Client: The target is a DUF2285 domain-containing protein from an unclassified Mesorhizobium: MEEEAWIDNETPELAEVTPYDVAHFQTYAVLLMSEAMGLDWRKVARAILNIDAERQPERARRAWTSHLARARWLATSGCGQLQSDRLQ

The starting binder is a nanobody: QVQLVESGGGVVQPGRSLRLSCAASGFEIFLYWMGWYRQAPGKQRELVAYIGRFSFSIRYADSVKGRFTISRDNSKNTMYLQMNSLKPEDTAVYYCARPLSYNGPVDYWGQGTQVTVSS

Where do they meet?

Consultant: Mainly on a helical, largely nonpolar target surface comprising Val30, Met33, Met37, Ala47 and Ile48, with loop residue Leu39. The binder covers it with Phe30, Leu31 and Tyr32 from CDR1 and Arg53, Phe54 and Phe56 from CDR2. Target Glu2, Lys43 and Arg46 provide salt bridges. Numbering is sequential along each chain, without an antibody scheme. All structures and outcomes here are computed predictions, unverified by measurement.

Client: Is binder phenylalanine 30 to valine tolerated without loss of affinity?

Consultant: Yes, and predicted affinity even improves. Phenylalanine touches target Met37 and Leu39, whereas valine keeps only Met37. However, binder Leu31 now reaches target Val44 and Ile48, and binder Phe54 reaches target Ser34. Target Arg46 loses both its salt bridge to binder Asp107 and its unfavorable proximity to binder Arg98. The smaller residue may let its neighbors settle closer. This candidate becomes the template, the best design so far, on which substitutions are made and judged.

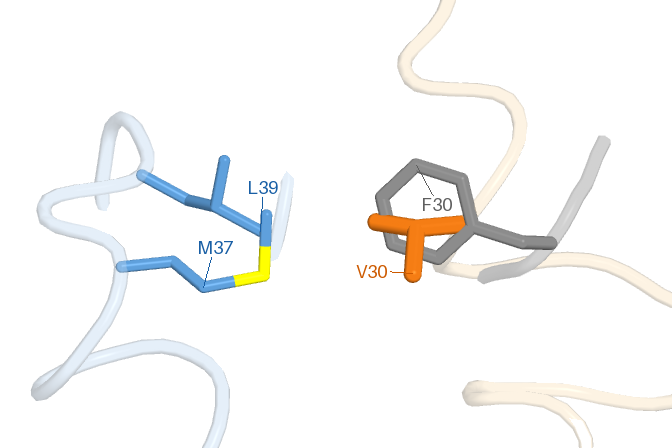
Phenylalanine 30 to valine, with the old side chain gray, the new one orange, and target Met37 and Leu39 blue. Only one of the repeated predictions is pictured each time, with dashes for its possible hydrogen bonds; some don't hold up in repeat predictions, and the text doesn't count them.

Client: Is the interaction likely to be reinforced by glutamate 28 to aspartate, in CDR1?

Consultant: No, it is likely left about as is. Glutamate rests against target Leu39 and forms a salt bridge with Lys43, while the shorter aspartate only grazes them. That bridge therefore seems to contribute little. The template keeps glutamate.

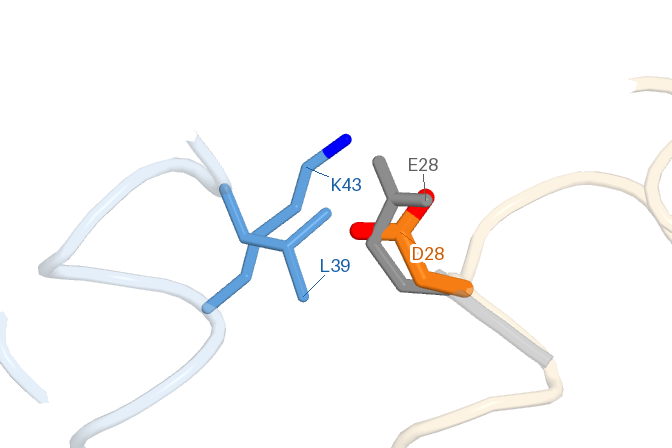
Glutamate 28 to aspartate, beside target Leu39 and Lys43.

Client: Would you expect leucine 31 to phenylalanine to destabilize the complex?

Consultant: Yes, it is likely destabilized severely. Leucine nestles among target Leu39, Val44, Ala47 and Ile48. With phenylalanine, the binder cannot be placed reliably, so its contacts are unknown. A rigid ring may be too bulky for this hollow.

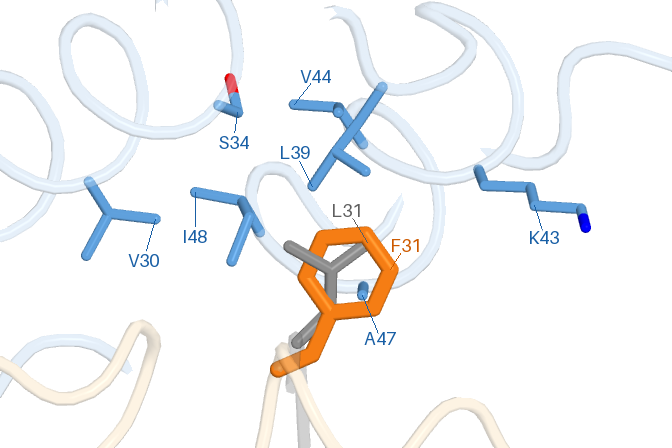
Leucine 31 to phenylalanine, among target Leu39, Val44, Ala47 and Ile48.

Client: Does the nanobody bind better with tyrosine 32 to proline?

Consultant: No, predicted binding is far worse. Tyrosine lies against target Ala47, and the proline candidate has no dependable bound arrangement. Proline removes the phenolic side chain and constrains the backbone, which could distort CDR1.

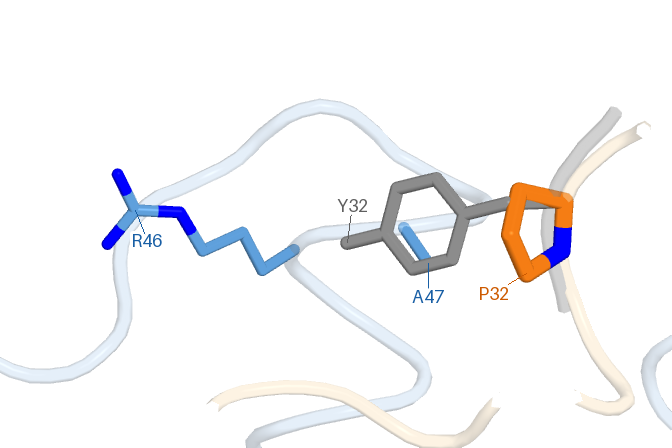
Tyrosine 32 to proline, near target Arg46 and Ala47.

Client: How does the arginine 53 to phenylalanine substitution alter the interaction?

Consultant: The predicted interaction is greatly diminished. In this template, arginine forms a salt bridge with target Glu4, hydrogen bonds to the Ala47 backbone and leans on Ile48. Phenylalanine offers neither charge nor a hydrogen bond donor, which may be why no convincing complex emerges.

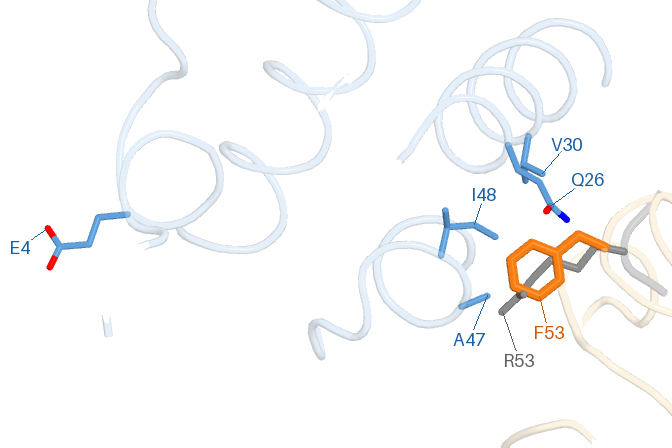
Arginine 53 to phenylalanine, with target Glu4, Ala47 and Ile48.

Client: What is your best estimate: does tyrosine 32 to alanine strengthen, weaken or preserve binding?

Consultant: It weakens binding, by this estimate. The contact with target Ala47 disappears, and alanine finds no lasting partner, presumably being too short. Binder Arg53 gains a salt bridge with target Glu3, but that apparently fails to compensate.

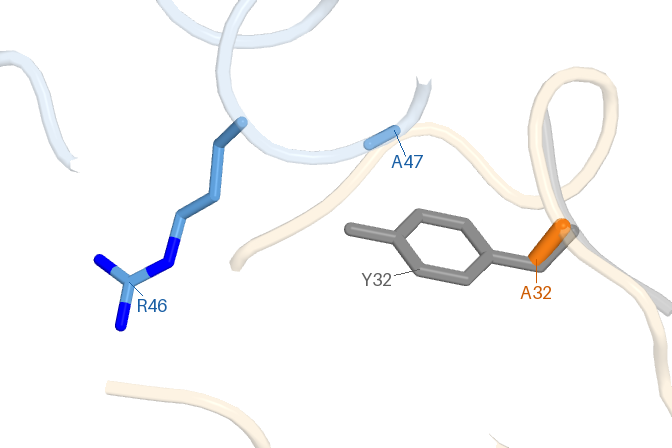
Tyrosine 32 to alanine, near target Arg46 and Ala47.

Client: Is phenylalanine 56 to serine tolerated without loss of affinity?

Consultant: No, affinity is predicted to fall. The ring covers target Gln26, Val30 and Met33, whereas serine makes no persistent contact. Although binder Leu31 picks up target Lys43, a small polar residue probably leaves this mostly greasy patch uncovered.

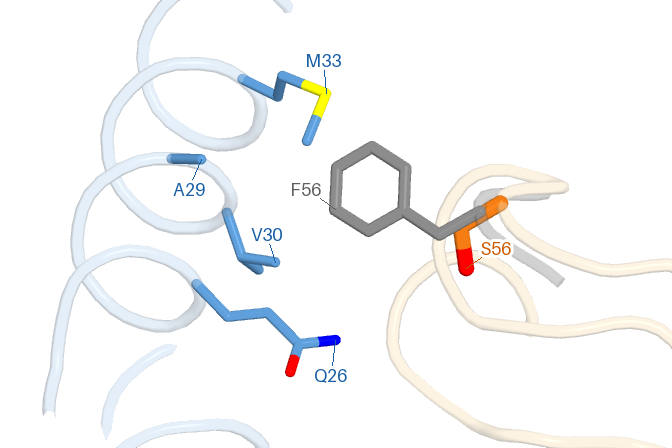
Phenylalanine 56 to serine, facing target Gln26, Val30 and Met33.

Client: Is leucine 31 to methionine likely to reinforce the interaction?

Consultant: No, it likely undermines it. Methionine retains target Leu39, Val44 and Ala47 but trades Ile48 for Lys43, and binder Phe56 loses target Met33. A flexible, unbranched chain may fill the hollow less snugly, suggesting that shape matters alongside hydrophobicity.

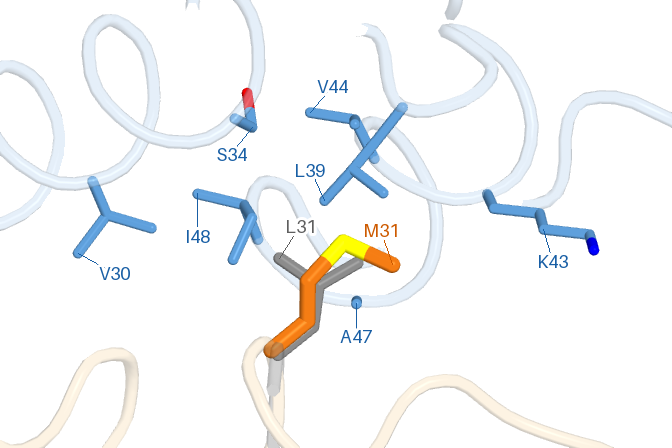
Leucine 31 to methionine, among target Leu39, Lys43, Val44, Ala47 and Ile48.

Client: Would you expect phenylalanine 56 to leucine to destabilize the complex?

Consultant: No, the complex is likely stabilized. Leucine keeps target Met33 while giving up Gln26 and Val30, and binder Leu31 gains target Lys43. The serine candidate shares that gain, so it cannot be the whole explanation. Position 56 seems to need nonpolar bulk without requiring a ring. This candidate becomes the template.

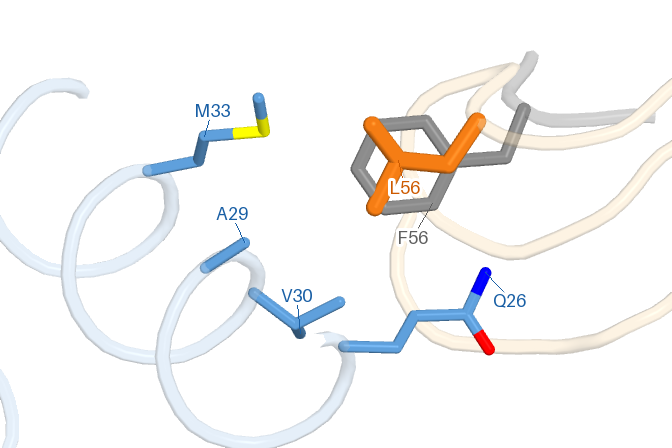
Phenylalanine 56 to leucine, facing target Gln26, Val30 and Met33.

Client: Does the nanobody bind better with tyrosine 32 to phenylalanine?

Consultant: No, it is predicted to bind far worse. Both rings rest on target Ala47, so the contacts do not explain the drop. The hydroxyl is the only chemical difference and appears to matter, although it shows no hydrogen bond to the target.

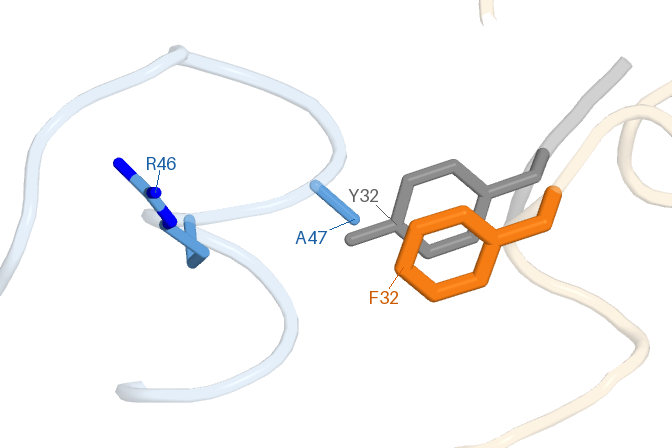
Tyrosine 32 to phenylalanine, near target Arg46 and Ala47.

Client: How does phenylalanine 54 to valine alter the interaction?

Consultant: The modeled interaction is diminished. Phenylalanine spans target Val30, Met33, Ser34 and Met37 along a helix face. Valine holds on to just Val30 and Met33, so it probably has suitable chemistry but insufficient reach.

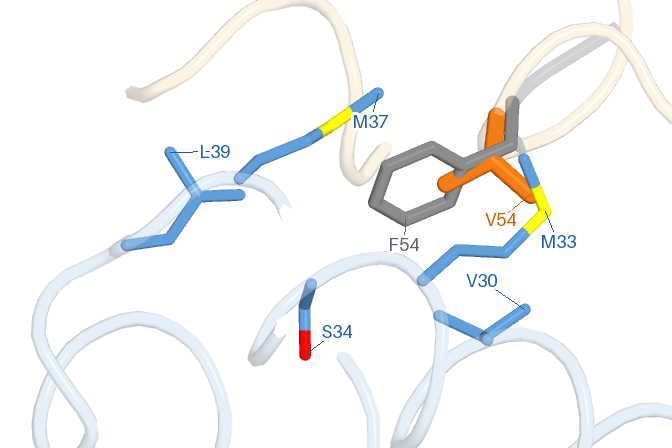
Phenylalanine 54 to valine, against target Val30, Met33, Ser34 and Met37.

Client: Would you estimate that tryptophan 33 to histidine, in CDR1, strengthens, weakens or preserves binding?

Consultant: It strengthens binding, by this estimate. Tryptophan has no consistent target contact, while histidine sits against Glu2 in a target loop. A smaller, more polar ring plausibly suits that acidic neighbor better. The substitution joins Val30 and Leu56 in the template.

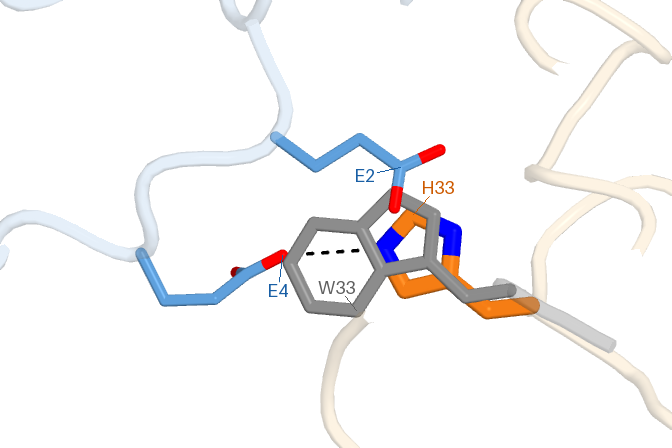
Tryptophan 33 to histidine, near target Glu2 and Glu4.

Client: Is tyrosine 102 to tryptophan, in CDR3, tolerated without loss of affinity?

Consultant: Yes, with predicted affinity essentially unchanged. Tyrosine merely brushes target Glu2, and tryptophan makes no sustained contact, so there seems to be little at stake. The template keeps tyrosine.

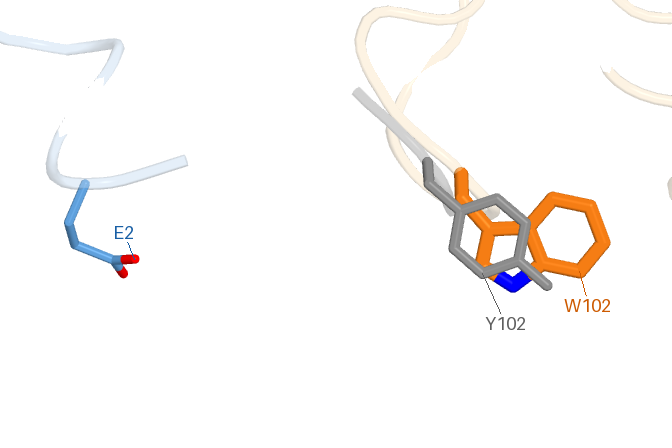
Tyrosine 102 to tryptophan, with target Glu2.

Client: Is the interaction likely to be reinforced by phenylalanine 54 to asparagine?

Consultant: No, it is likely undermined badly. The ring's broad packing gives way to glancing contact with target Ala29 and Val30. Elsewhere, binder Glu28 swaps its salt bridge with target Lys43 for contact with Leu39, while binder Val30 and Asn74 reach target Met33 and Met37, respectively. These shifts apparently cannot offset a small polar amide facing a nonpolar surface.

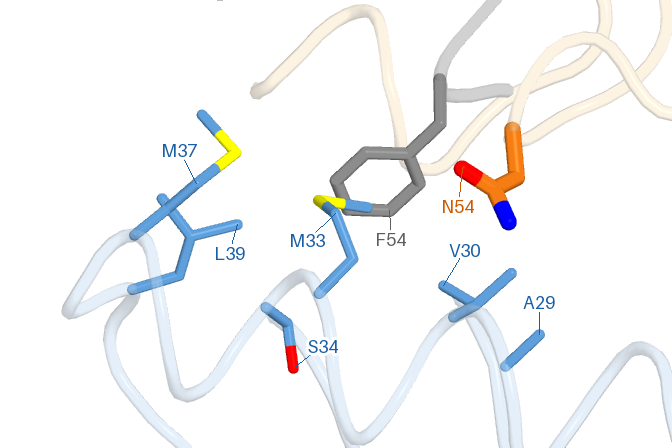
Phenylalanine 54 to asparagine, with target Ala29, Val30, Met33 and Met37.

Client: Would you expect phenylalanine 54 to tryptophan to destabilize the complex?

Consultant: Yes, it is likely destabilized greatly. Tryptophan retains phenylalanine's partners and adds a hydrogen bond to target Ser34, but binder Val30 loses target Met37. The larger ring may crowd the neighboring packing, though the contacts hardly account for so large a drop.

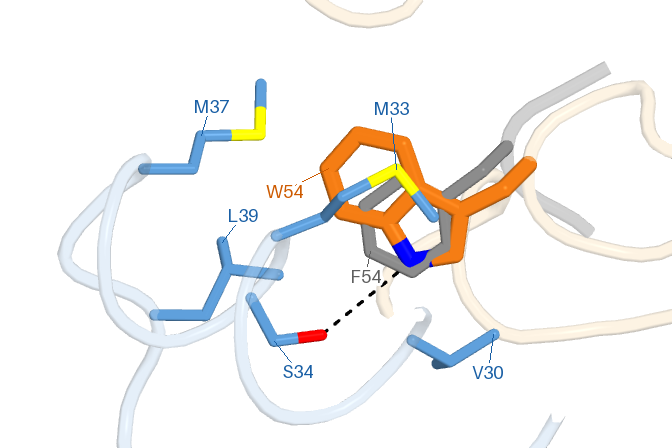
Phenylalanine 54 to tryptophan, against target Val30, Met33, Ser34 and Met37.

Client: Does the nanobody bind better with serine 57 to threonine, in CDR2?

Consultant: No, predicted binding is about the same. Neither residue engages the target consistently, so the added methyl group probably has nothing to pack against there. Serine stays in the template.

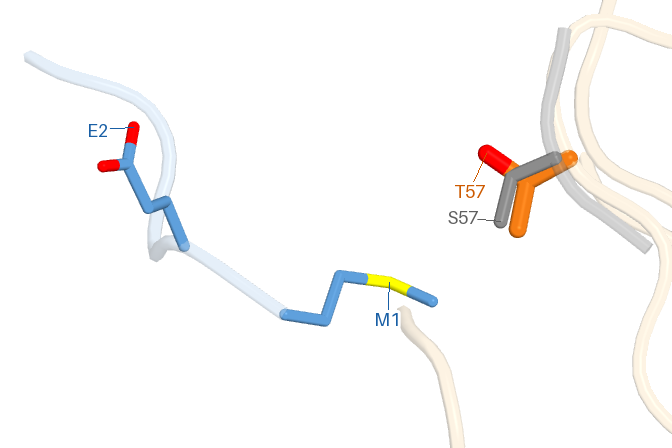
Serine 57 to threonine, with target Met1 and Glu2.

Client: How does phenylalanine 54 to tyrosine alter the interaction?

Consultant: The computed interaction is diminished. Tyrosine preserves the packing on target Val30, Met33, Ser34 and Met37, and hydrogen bonds to the backbone and side chain of Ser34. The contacts alone do not explain the loss. Perhaps stripping water from the hydroxyl costs more than those bonds repay.

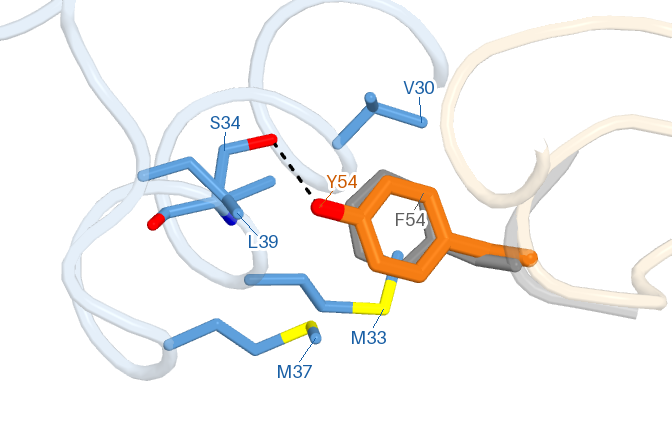
Phenylalanine 54 to tyrosine, against target Val30, Met33, Ser34 and Met37.

Client: On the current template, would you estimate that arginine 53 to phenylalanine strengthens, weakens or preserves binding?

Consultant: It weakens binding sharply, by this estimate. Here arginine lies against target Val30 and Ile48 and hydrogen bonds to the Ala47 backbone. Phenylalanine again leaves the binder's placement uncertain. This template lacks the salt bridge to target Glu4, so the backbone bond and Ile48 packing are likelier common reasons for preferring arginine.

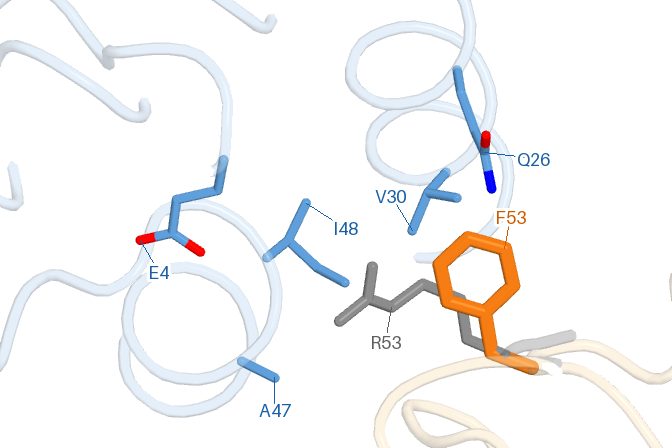
Arginine 53 to phenylalanine, with target Val30, Ala47 and Ile48.

Client: Which candidate ranks best overall?

Consultant: The one combining phenylalanine 30 to valine, tryptophan 33 to histidine and phenylalanine 56 to leucine. It is predicted to bind far better than the start, with moderate confidence in its interface.

Its sequence is: QVQLVESGGGVVQPGRSLRLSCAASGFEIVLYHMGWYRQAPGKQRELVAYIGRFSLSIRYADSVKGRFTISRDNSKNTMYLQMNSLKPEDTAVYYCARPLSYNGPVDYWGQGTQVTVSS

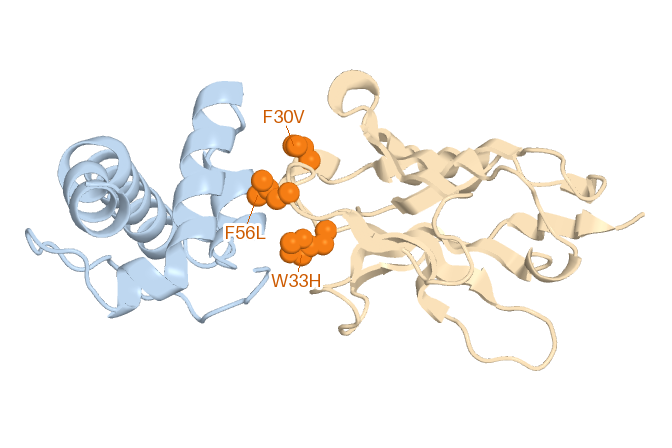
The final complex, with the target pale blue, the binder pale orange and side chains differing from the start as orange spheres.

Client: What does this target want from a binder?

Consultant: The predictions favor closely fitted nonpolar packing on its helices. That means binder Leu31 in the hollow lined by target Leu39, Val44, Ala47 and Ile48, and binder Phe54 across target Val30, Met33, Ser34 and Met37. They also favor binder Tyr32, hydroxyl included, against target Ala47, with binder Arg53 hydrogen bonding to that residue's backbone.

Around this core, smaller side chains fare better than the original large aromatics. In the best candidate, binder Val30 meets target Met37, and binder Leu56 now rests on target Gln26. Target Glu2 has polar partners, packing with binder His33 and hydrogen bonding to binder Tyr50. Binder positions 28, 57 and 102 appear indifferent to the conservative substitutions tried.

On the binder, the predictions argue against phenylalanine or methionine at 31, proline, alanine or phenylalanine at 32, phenylalanine at 53 and serine at 56. At 54, they disfavor going smaller, larger or more polar than phenylalanine, even when that adds a hydrogen bond.